# What Makes a Better Binder for a DUF4625 Domain-Containing Protein

The target is a DUF4625 domain-containing protein from Verrucomicrobiota, and the binder is a 73-residue miniprotein.

Target sequence: MELLVATLCDTAVENQGKLNVLGAFDAIVAPTFPAGFAFNLALRFSFTAADHGSHKFSILLVDESEAPTDTQQEEADLQVNMPEGTPGFSTQNQIIPLQGSVAKPGFYHFAIRYDGKVLARVPLRVVNQADLAQKA

Starting binder, the first working design: GYRVTVKPDIPEEEKDELIEEEYEEAGELLKKFLRENPERYEALLGKEFKFTVLSQIGDKMIRLDYIVLVEKV

The two are predicted to dock like this:
């Protein structure tokens, strides 16, 4: 099982099996801290017949040192219907709402975990608005 | 109410009939989203801003850039 797409976005829409990711980003700017967030994670999985069955994955926001933040872990289910002997691959899109807060600016990522492994790290830079004014 | 303007921002060397078609299709989805969620962009009301869509074409994701304007009317 593999991830073909993993990105943060304002929203995503599946139109006739075609994924459209609206407002993809890897950074947010916050005026105050702790900074609240509410956005979406767009995922596209690729499966083979070996992946047939039920699966669970989790999403955890970690800081630059790989330490968990106070943001609650998200869990999601995958159902793969590829009976034995099914040739080739299939894909599935998932759009996961993410909510939480971060205590300070910095470099974070959402770790997408499956079967004791990290499938992807989705970056999130959190910038203090005051730091942008200082740079100008 | 709100008025939403969505304008493709296609690099000139990338323009062709197939890419323009993709921009039109995704642009309608974007326009609908912005009309339904104007509060998400309240700080940008009346200002043009760049909006990126990643659209699936075959087995690839392509980047579609737009200039958008959301106005309260």

No laboratory binding data stand behind this document: every structure and every outcome in it is computed.

## Binder strands 2 and 3, and the turn between them

Which direction does predicted binding move with Leu54→Phe, a change in the binder's strand 2? Downward, by a plain margin, so the working design keeps Leu54. That leucine packs on the target's Val21 and Ala24, while its backbone hydrogen-bonds with the backbone of Val21. In the mutant, the backbone pairing survives and Phe54 still packs on Ala24, but the side-chain packing on Val21 is gone. A new hydrogen bond from the binder's Glu25 to the target's Asn15 does not make up for it. The larger aromatic ring probably suits this spot less well than leucine does.

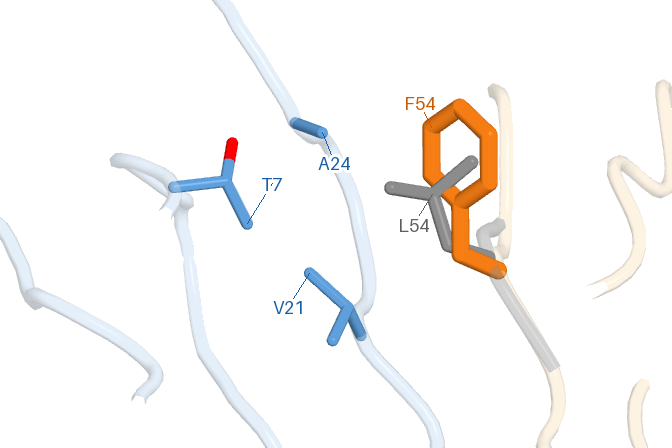
Leu54→Phe in close-up, with the old side chain in gray, the new one in orange, and the target's Thr7, Val21 and Ala24 in blue. Each close-up shows one of several predicted models, with close polar atoms joined by dashes; the text goes by what most predictions agree on, which may be fewer bonds.

Is Phe49→Gln, also in strand 2, bad news for predicted binding? Yes, very bad: the computed drop is large, and Phe49 stays. The surprise is that Phe49 has no steady contact with the target to lose. Even so, the mutant no longer settles into a trustworthy position on the target. The contacts don't explain this. One possibility is that swapping a greasy aromatic side chain for a polar one disturbs the binder itself.

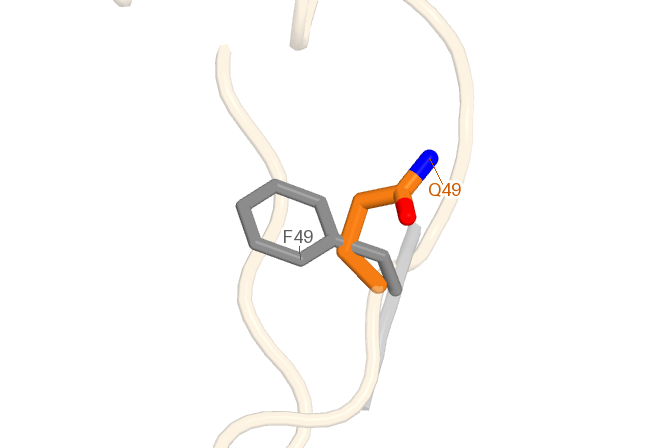
Phe49→Gln in close-up, with the mutant laid onto the earlier design's pose and no target residue close enough to be drawn.

How would you describe the impact of Met61→Lys, in strand 3, on binding? Strongly negative, by prediction, so Met61 stays in the working design. The methionine packs on two greasy target residues, Val5 and Leu19. With lysine there, the predicted complex loses its definition, and no contact can be read from it with confidence. The likely reason is charge: lysine brings a positive one to a place where the target offers hydrophobic side chains.

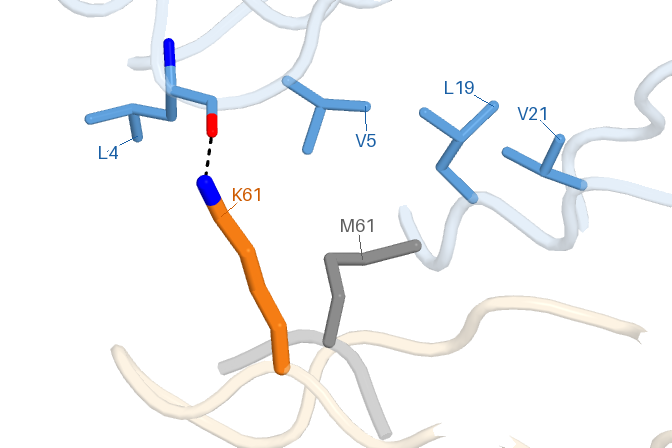
Met61→Lys in close-up, with the target's Leu4, Val5, Leu19 and Val21.

Claim: the Gly58→Trp mutant and the working design are predicted to bind the target about equally. True or false? False; the mutant is expected to bind worse, by a plain margin, and Gly58 is kept. This glycine sits in the loop between strands 2 and 3, where it only brushes the target's Arg44. The mutant has no dependable placement on the target, so its contacts can't be compared. With so little contact to lose, the cause is unclear, though a very large side chain replacing none at all may simply be hard to accommodate.

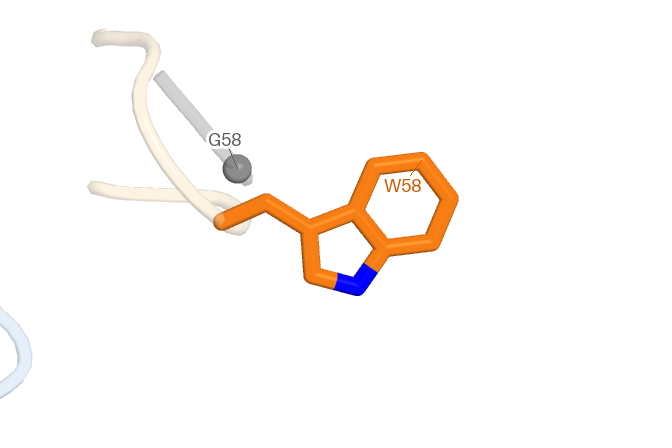
Gly58→Trp in close-up, with no target residue close enough to be drawn.

Which direction does predicted binding move with Gln56→Asn, back in strand 2? Sharply downward, and the working design holds on to Gln56. This is a busy residue. It packs on the target's Lys18, Leu19 and Arg44, its backbone pairs with the backbone of Leu19, and its side chain also hydrogen-bonds to that backbone. Asparagine carries the same amide group on a shorter side chain, yet the mutant's pose can't be relied on. Reach is the probable difference, since the chemistry at the tip is unchanged.

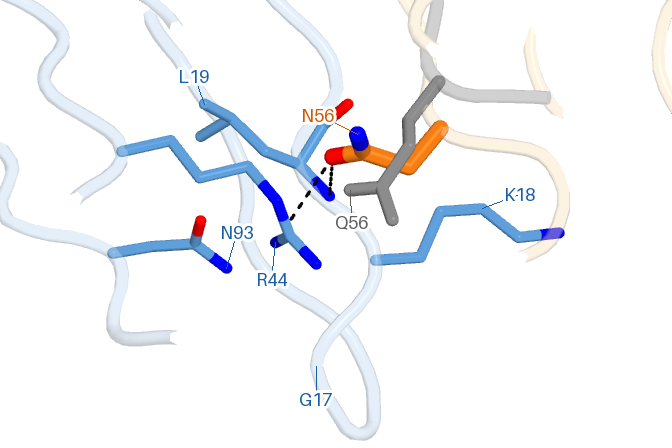
Gln56→Asn in close-up, with the target's Gly17, Lys18, Leu19, Arg44 and Asn93.

Is Phe51→Asn bad news for binding? Yes, binding is predicted to suffer badly, and Phe51 remains. In strand 2, Phe51 packs on the target's Leu22 and Gly23. Asparagine is smaller and polar, and with it the computed complex is too uncertain to show any replacement contacts. It seems likely that the loss of a large greasy surface against Leu22 matters here.

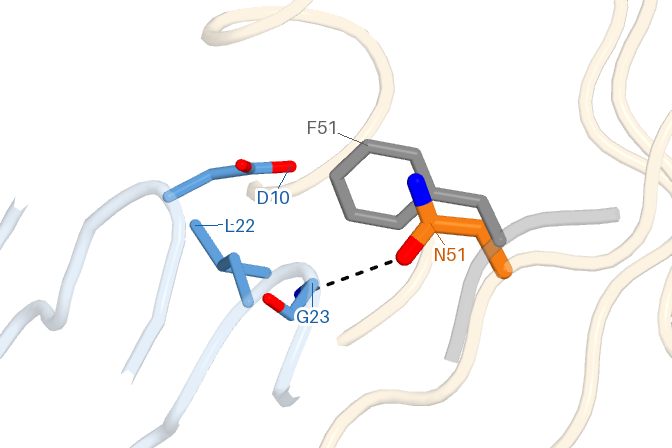
Phe51→Asn in close-up, with the target's Asp10, Leu22 and Gly23.

Would a greasy side chain do better at the same position? How would you describe the impact of Phe51→Val? Negative again, most likely, and again by a large margin, so the change is dropped. Valine is hydrophobic, as phenylalanine is, but this mutant also fails to find a convincing position on the target. Being greasy is apparently not enough. Valine is much smaller and has no aromatic ring to lay against Leu22 and Gly23.

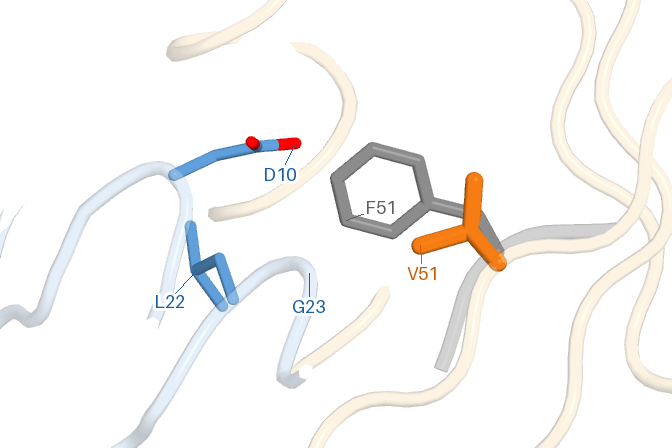
Phe51→Val in close-up, with the mutant laid onto the earlier design's pose beside the target's Asp10, Leu22 and Gly23.

Claim: the Met61→Trp mutant and the working design are predicted to bind about equally. True or false? False; the mutant is expected to bind far worse, and Met61 stays. Unlike lysine, tryptophan brings no charge to Val5 and Leu19 of the target, but the prediction still gives no reliable complex. Size is the likely problem this time, as tryptophan is far bulkier than methionine. Together, the two mutants suggest that position 61 wants a side chain that is both uncharged and moderate in size.

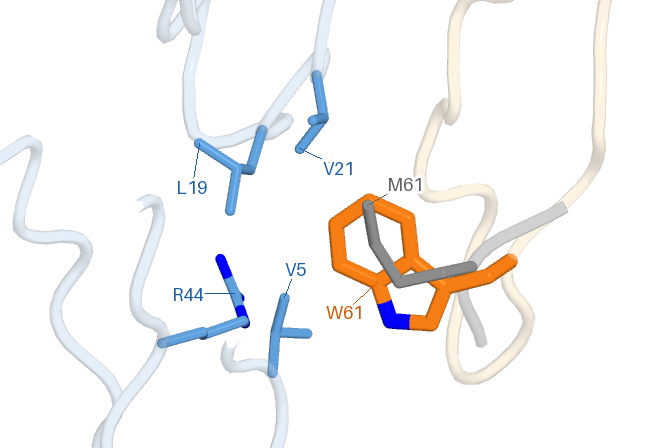
Met61→Trp in close-up, with the target's Val5, Leu19, Val21 and Arg44.

Which direction does predicted binding move with Phe51→Tyr? Upward, by a plain margin, and Tyr51 joins the working design. The aromatic ring still packs on the target's Leu22 and Gly23, and the side chain now also hydrogen-bonds to Asp10 of the target. There are costs elsewhere: the binder's Tyr41 loses its own hydrogen bond to Asp10, and Gln56 no longer packs on Arg44. A fair reading is that tyrosine keeps the ring that asparagine and valine lack, and adds a polar group that Asp10 can use.

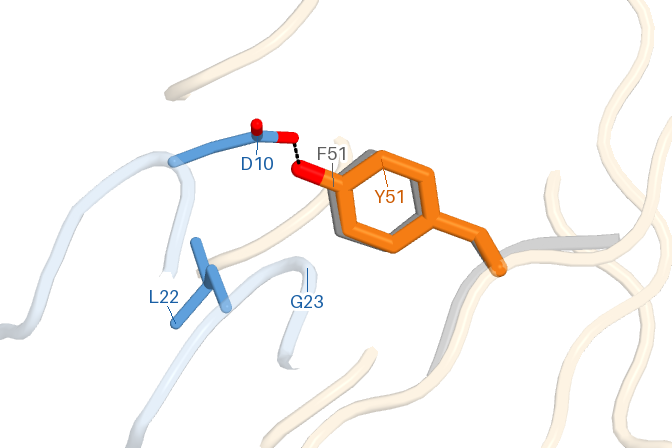
Phe51→Tyr in close-up, with the target's Asp10, Leu22 and Gly23.

With Tyr51 in place, is Leu54→Phe still bad news for binding? Yes, and the predicted loss is now large rather than plain. Leu54 stays. It makes the same contacts as before, packing on the target's Val21 and Ala24 and pairing with the backbone of Val21. This time the mutant doesn't even keep a dependable pose. The result agrees with the idea that the larger ring suits this spot poorly, though the contacts don't show why the penalty grows.

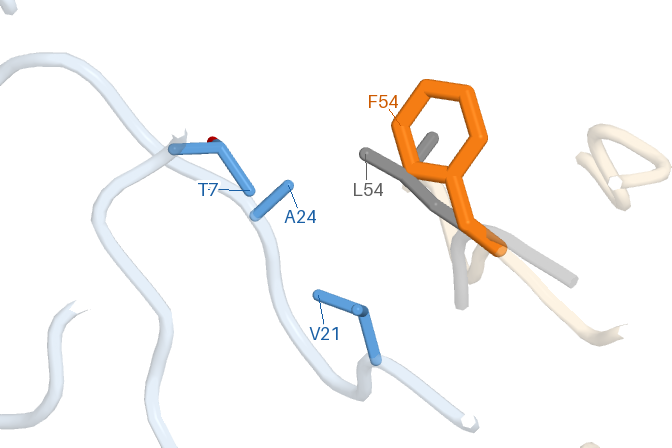
Leu54→Phe in close-up on the design carrying Tyr51, with the target's Thr7, Val21 and Ala24.

How would you describe the impact of Ser55→Arg, one position along strand 2? Positive, most likely: predicted binding improves plainly, and Arg55 is carried forward. Serine hydrogen-bonds to the target's Asn20, and arginine does the same. However, arginine also places its positive charge near the target's Lys18, which is positive too, and that should count against it. The listed contacts therefore don't account for the gain.

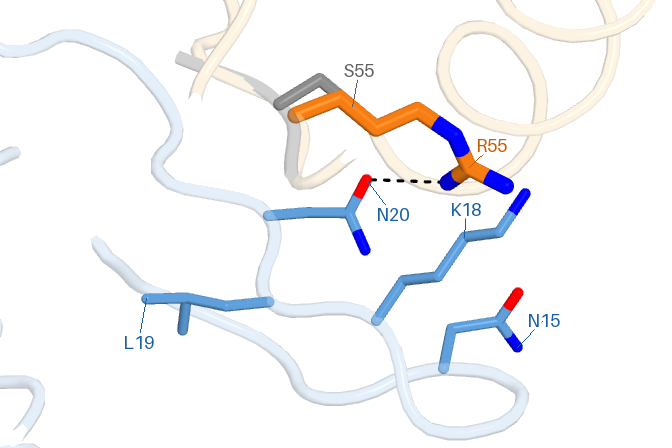
Ser55→Arg in close-up, with the target's Asn15, Lys18, Leu19 and Asn20.

## Helix 1

Claim: the Glu22→Leu mutant and the working design are predicted to bind about equally. True or false? False; the mutant is expected to bind far worse, and Glu22 is retained. From helix 1, Glu22 forms a salt bridge with the target's Lys18. Leucine has no charge to offer that lysine, and the mutant's computed complex is not one to trust. Losing the opposite-charge pairing is the simplest explanation.

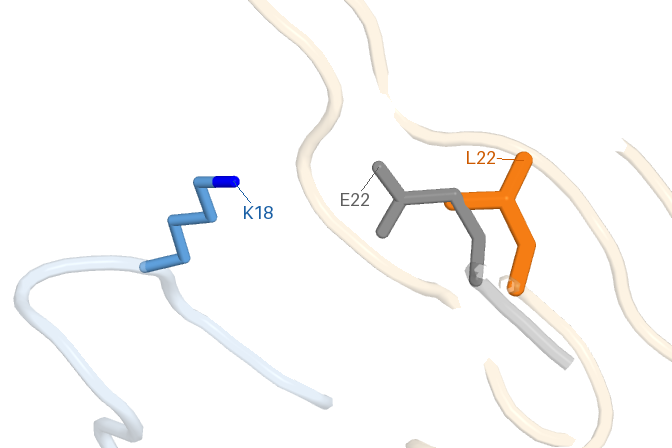
Glu22→Leu in close-up, with the target's Lys18.

Which direction does predicted binding move with Phe33→Leu, further along helix 1? Steeply downward, so Phe33 stays. The phenylalanine packs on the target's Asp10, Thr11 and Leu22. Leucine keeps Thr11 and Leu22 but loses Asp10. Nearby, the binder's Arg40 also gives up both its packing on Asp10 and its salt bridge with it. Leucine is greasy but smaller and not aromatic, which may leave the region around Asp10 poorly covered.

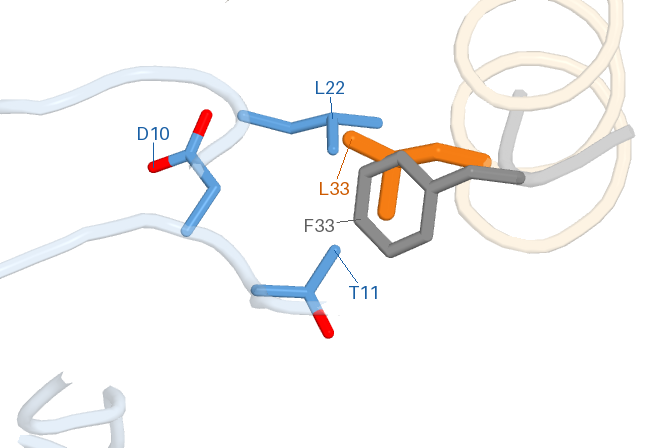
Phe33→Leu in close-up, with the target's Asp10, Thr11 and Leu22.

Is Phe33→Trp bad news for binding? No, it's neutral news: the prediction puts the mutant about level with the working design, which keeps Phe33. Tryptophan packs on the same three target residues, Asp10, Thr11 and Leu22. Around it, the binder's Tyr41 gains a hydrogen bond to Asp10, while Arg40 loses its packing there. Set beside the leucine mutant, this suggests that a large aromatic side chain is what position 33 needs, and that either of these two will do.

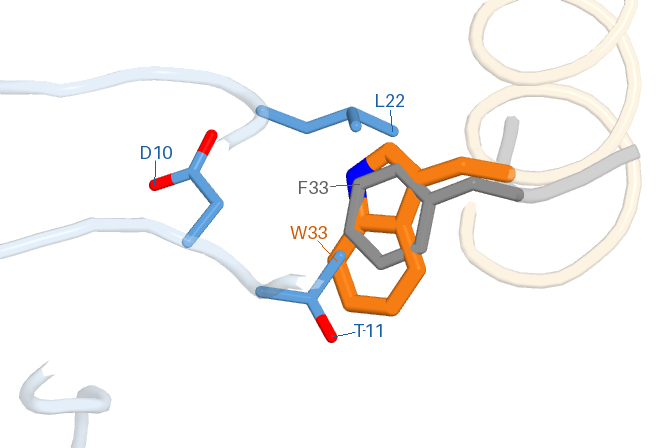
Phe33→Trp in close-up, with the target's Asp10, Thr11 and Leu22.

## Strand 2 and the neighboring loop

How would you describe the impact of Thr52→Asn, in strand 2, on binding? Positive, most likely, by a plain margin, and Asn52 enters the working design. Threonine's listed contact is a backbone-to-backbone hydrogen bond with the target's Gly23. Asparagine keeps it, packs on Gly23 and Ala24, and uses its side chain to hydrogen-bond to the backbone of Ala24. The binder's Tyr41 also regains its hydrogen bond to Asp10. Asparagine's amide probably helps by giving the target's backbone an extra polar partner.

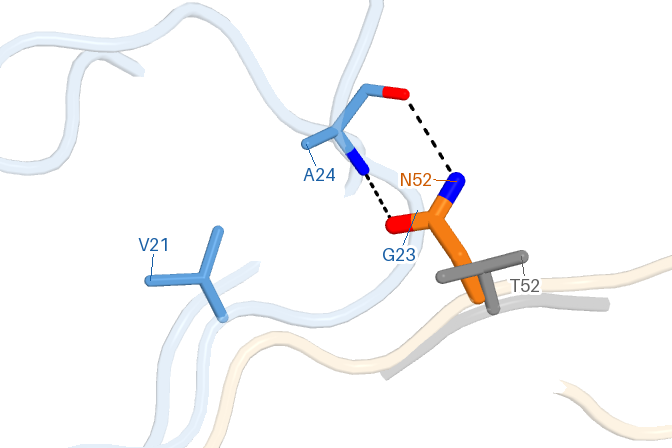
Thr52→Asn in close-up, with the target's Val21, Gly23 and Ala24.

Claim: the Arg40→His mutant and the working design are predicted to bind about equally. True or false? False; the mutant is expected to bind far worse, and Arg40 stays. Yet in the current working design this loop residue makes only slight contact with the target's Asp10, and the mutant yields no trustworthy pose to compare. Histidine is smaller and less reliably positive than arginine, which may matter beside an acidic residue, but so light a contact hardly explains so large a drop.

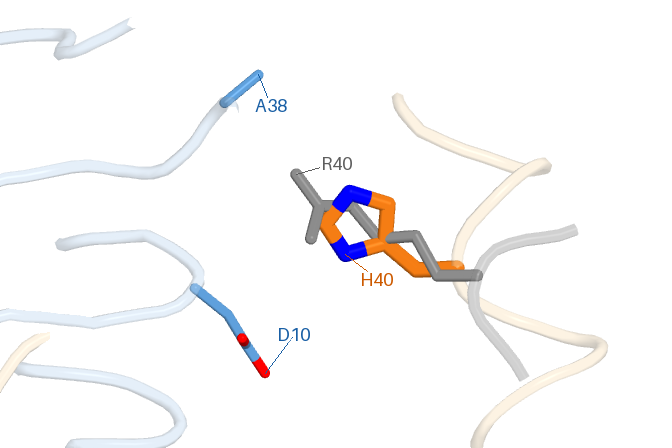
Arg40→His in close-up, with the mutant laid onto the earlier design's pose beside the target's Asp10 and Ala38.

## Helix 1 and strand 2 against the target

Which direction does predicted binding move with Leu29→Ile, in helix 1? Nowhere; it stays about flat, and the working design keeps Leu29. The leucine packs on the target's Asn15 and Asn20, whereas the isoleucine packs on Val13 and Leu22. The two side chains are equally greasy and equal in size, so one plausible reading is that the exchange of neighbors roughly balances out.

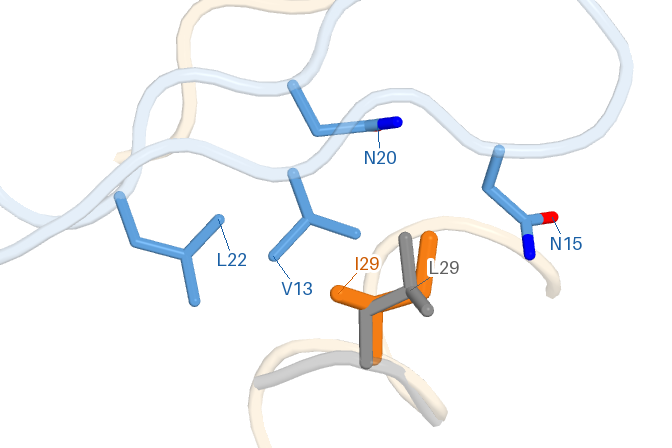
Leu29→Ile in close-up, with the target's Val13, Asn15, Asn20 and Leu22.

Is Glu25→Asp, also in helix 1, bad news for binding? Yes, the predicted loss is large, and Glu25 remains. In the starting design, Glu25 forms a salt bridge with the target's Lys18, but in the current one it only grazes that lysine. Aspartate has the same negative charge on a shorter side chain, and the mutant's placement is too uncertain to interpret. Shorter reach toward Lys18 may contribute, but the contacts leave most of the drop unexplained.

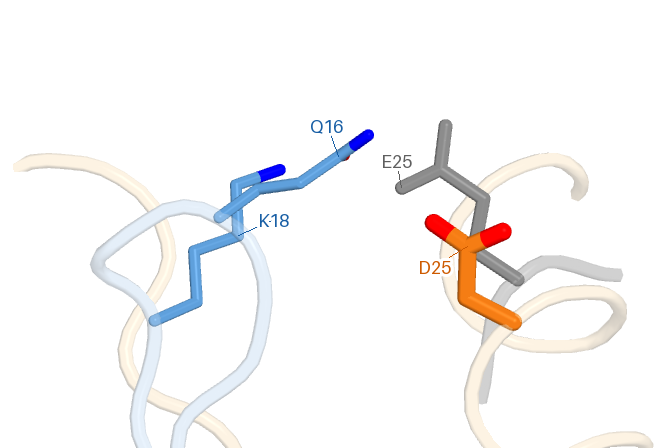
Glu25→Asp in close-up, with the mutant laid onto the earlier design's pose beside the target's Gln16 and Lys18.

How would you describe the impact of Tyr51→Gln, in strand 2? Strongly negative, most likely, so Tyr51 stays. Tyrosine hydrogen-bonds to the target's Asp10 and packs on Leu22 and Gly23. Glutamine is polar too, but it has no aromatic ring, and the mutant doesn't hold a believable position. As with asparagine and valine at this position, the missing ring is the likeliest reason.

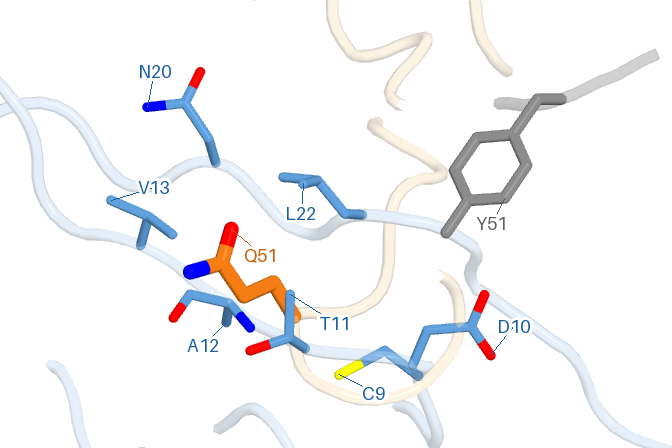
Tyr51→Gln in close-up, with the mutant laid onto the earlier design's pose beside the target's Cys9, Asp10, Thr11, Ala12, Val13, Asn20 and Leu22.

## The best design

The best design carries three changes from the start, Phe51→Tyr + Ser55→Arg + Thr52→Asn, each of which improves the prediction when it is added. Together they place it far ahead of the starting design in predicted binding, with a confidently modelled interface.

Best binder sequence: GYRVTVKPDIPEEEKDELIEEEYEEAGELLKKFLRENPERYEALLGKEFKYNVLRQIGDKMIRLDYIVLVEKV

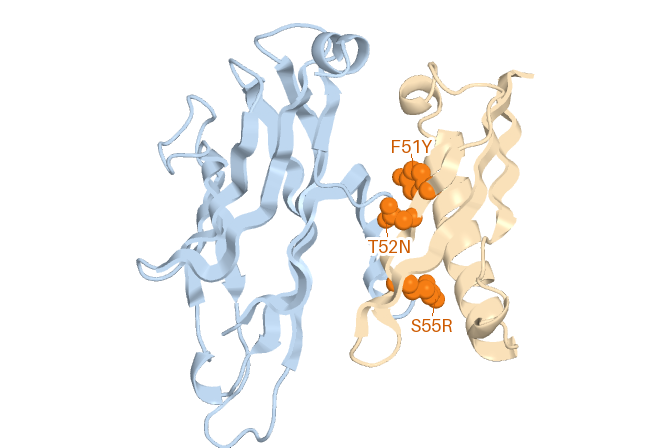
The whole complex of the best design, with the target in pale blue, the binder in pale orange, and the side chains that differ from the start as orange spheres.

## What this target wants from a binder

The predictions favor a binder whose strand 2 carries much of the interface. At position 51 they favor an aromatic side chain, with tyrosine ahead of phenylalanine, and they disfavor asparagine, glutamine and valine. At position 52, asparagine is preferred to threonine, probably because its side chain reaches the target's backbone at Ala24. Position 54 favors leucine over phenylalanine on both backgrounds tested. Position 56 favors the full length of glutamine. Arginine is preferred to serine at 55, for reasons the contacts leave open.

In strand 3, position 61 faces Val5 and Leu19 and appears to want an uncharged side chain of moderate size, such as methionine. Both lysine and tryptophan are predicted to be costly there.

On helix 1, the predictions favor a large aromatic residue at 33, against Asp10, Thr11 and Leu22, and a negative charge at 22, facing Lys18. Position 29 accepts leucine or isoleucine about equally. Glutamate is favored over aspartate at 25, though its contact is slight.

Some positions call for caution even though they touch the target little or not at all. Changes at Phe49, Gly58 and Arg40 are all predicted to hurt, and the contacts don't say why. Only one replacement is tried at each, so the safest reading is to leave them alone rather than to draw a rule from them.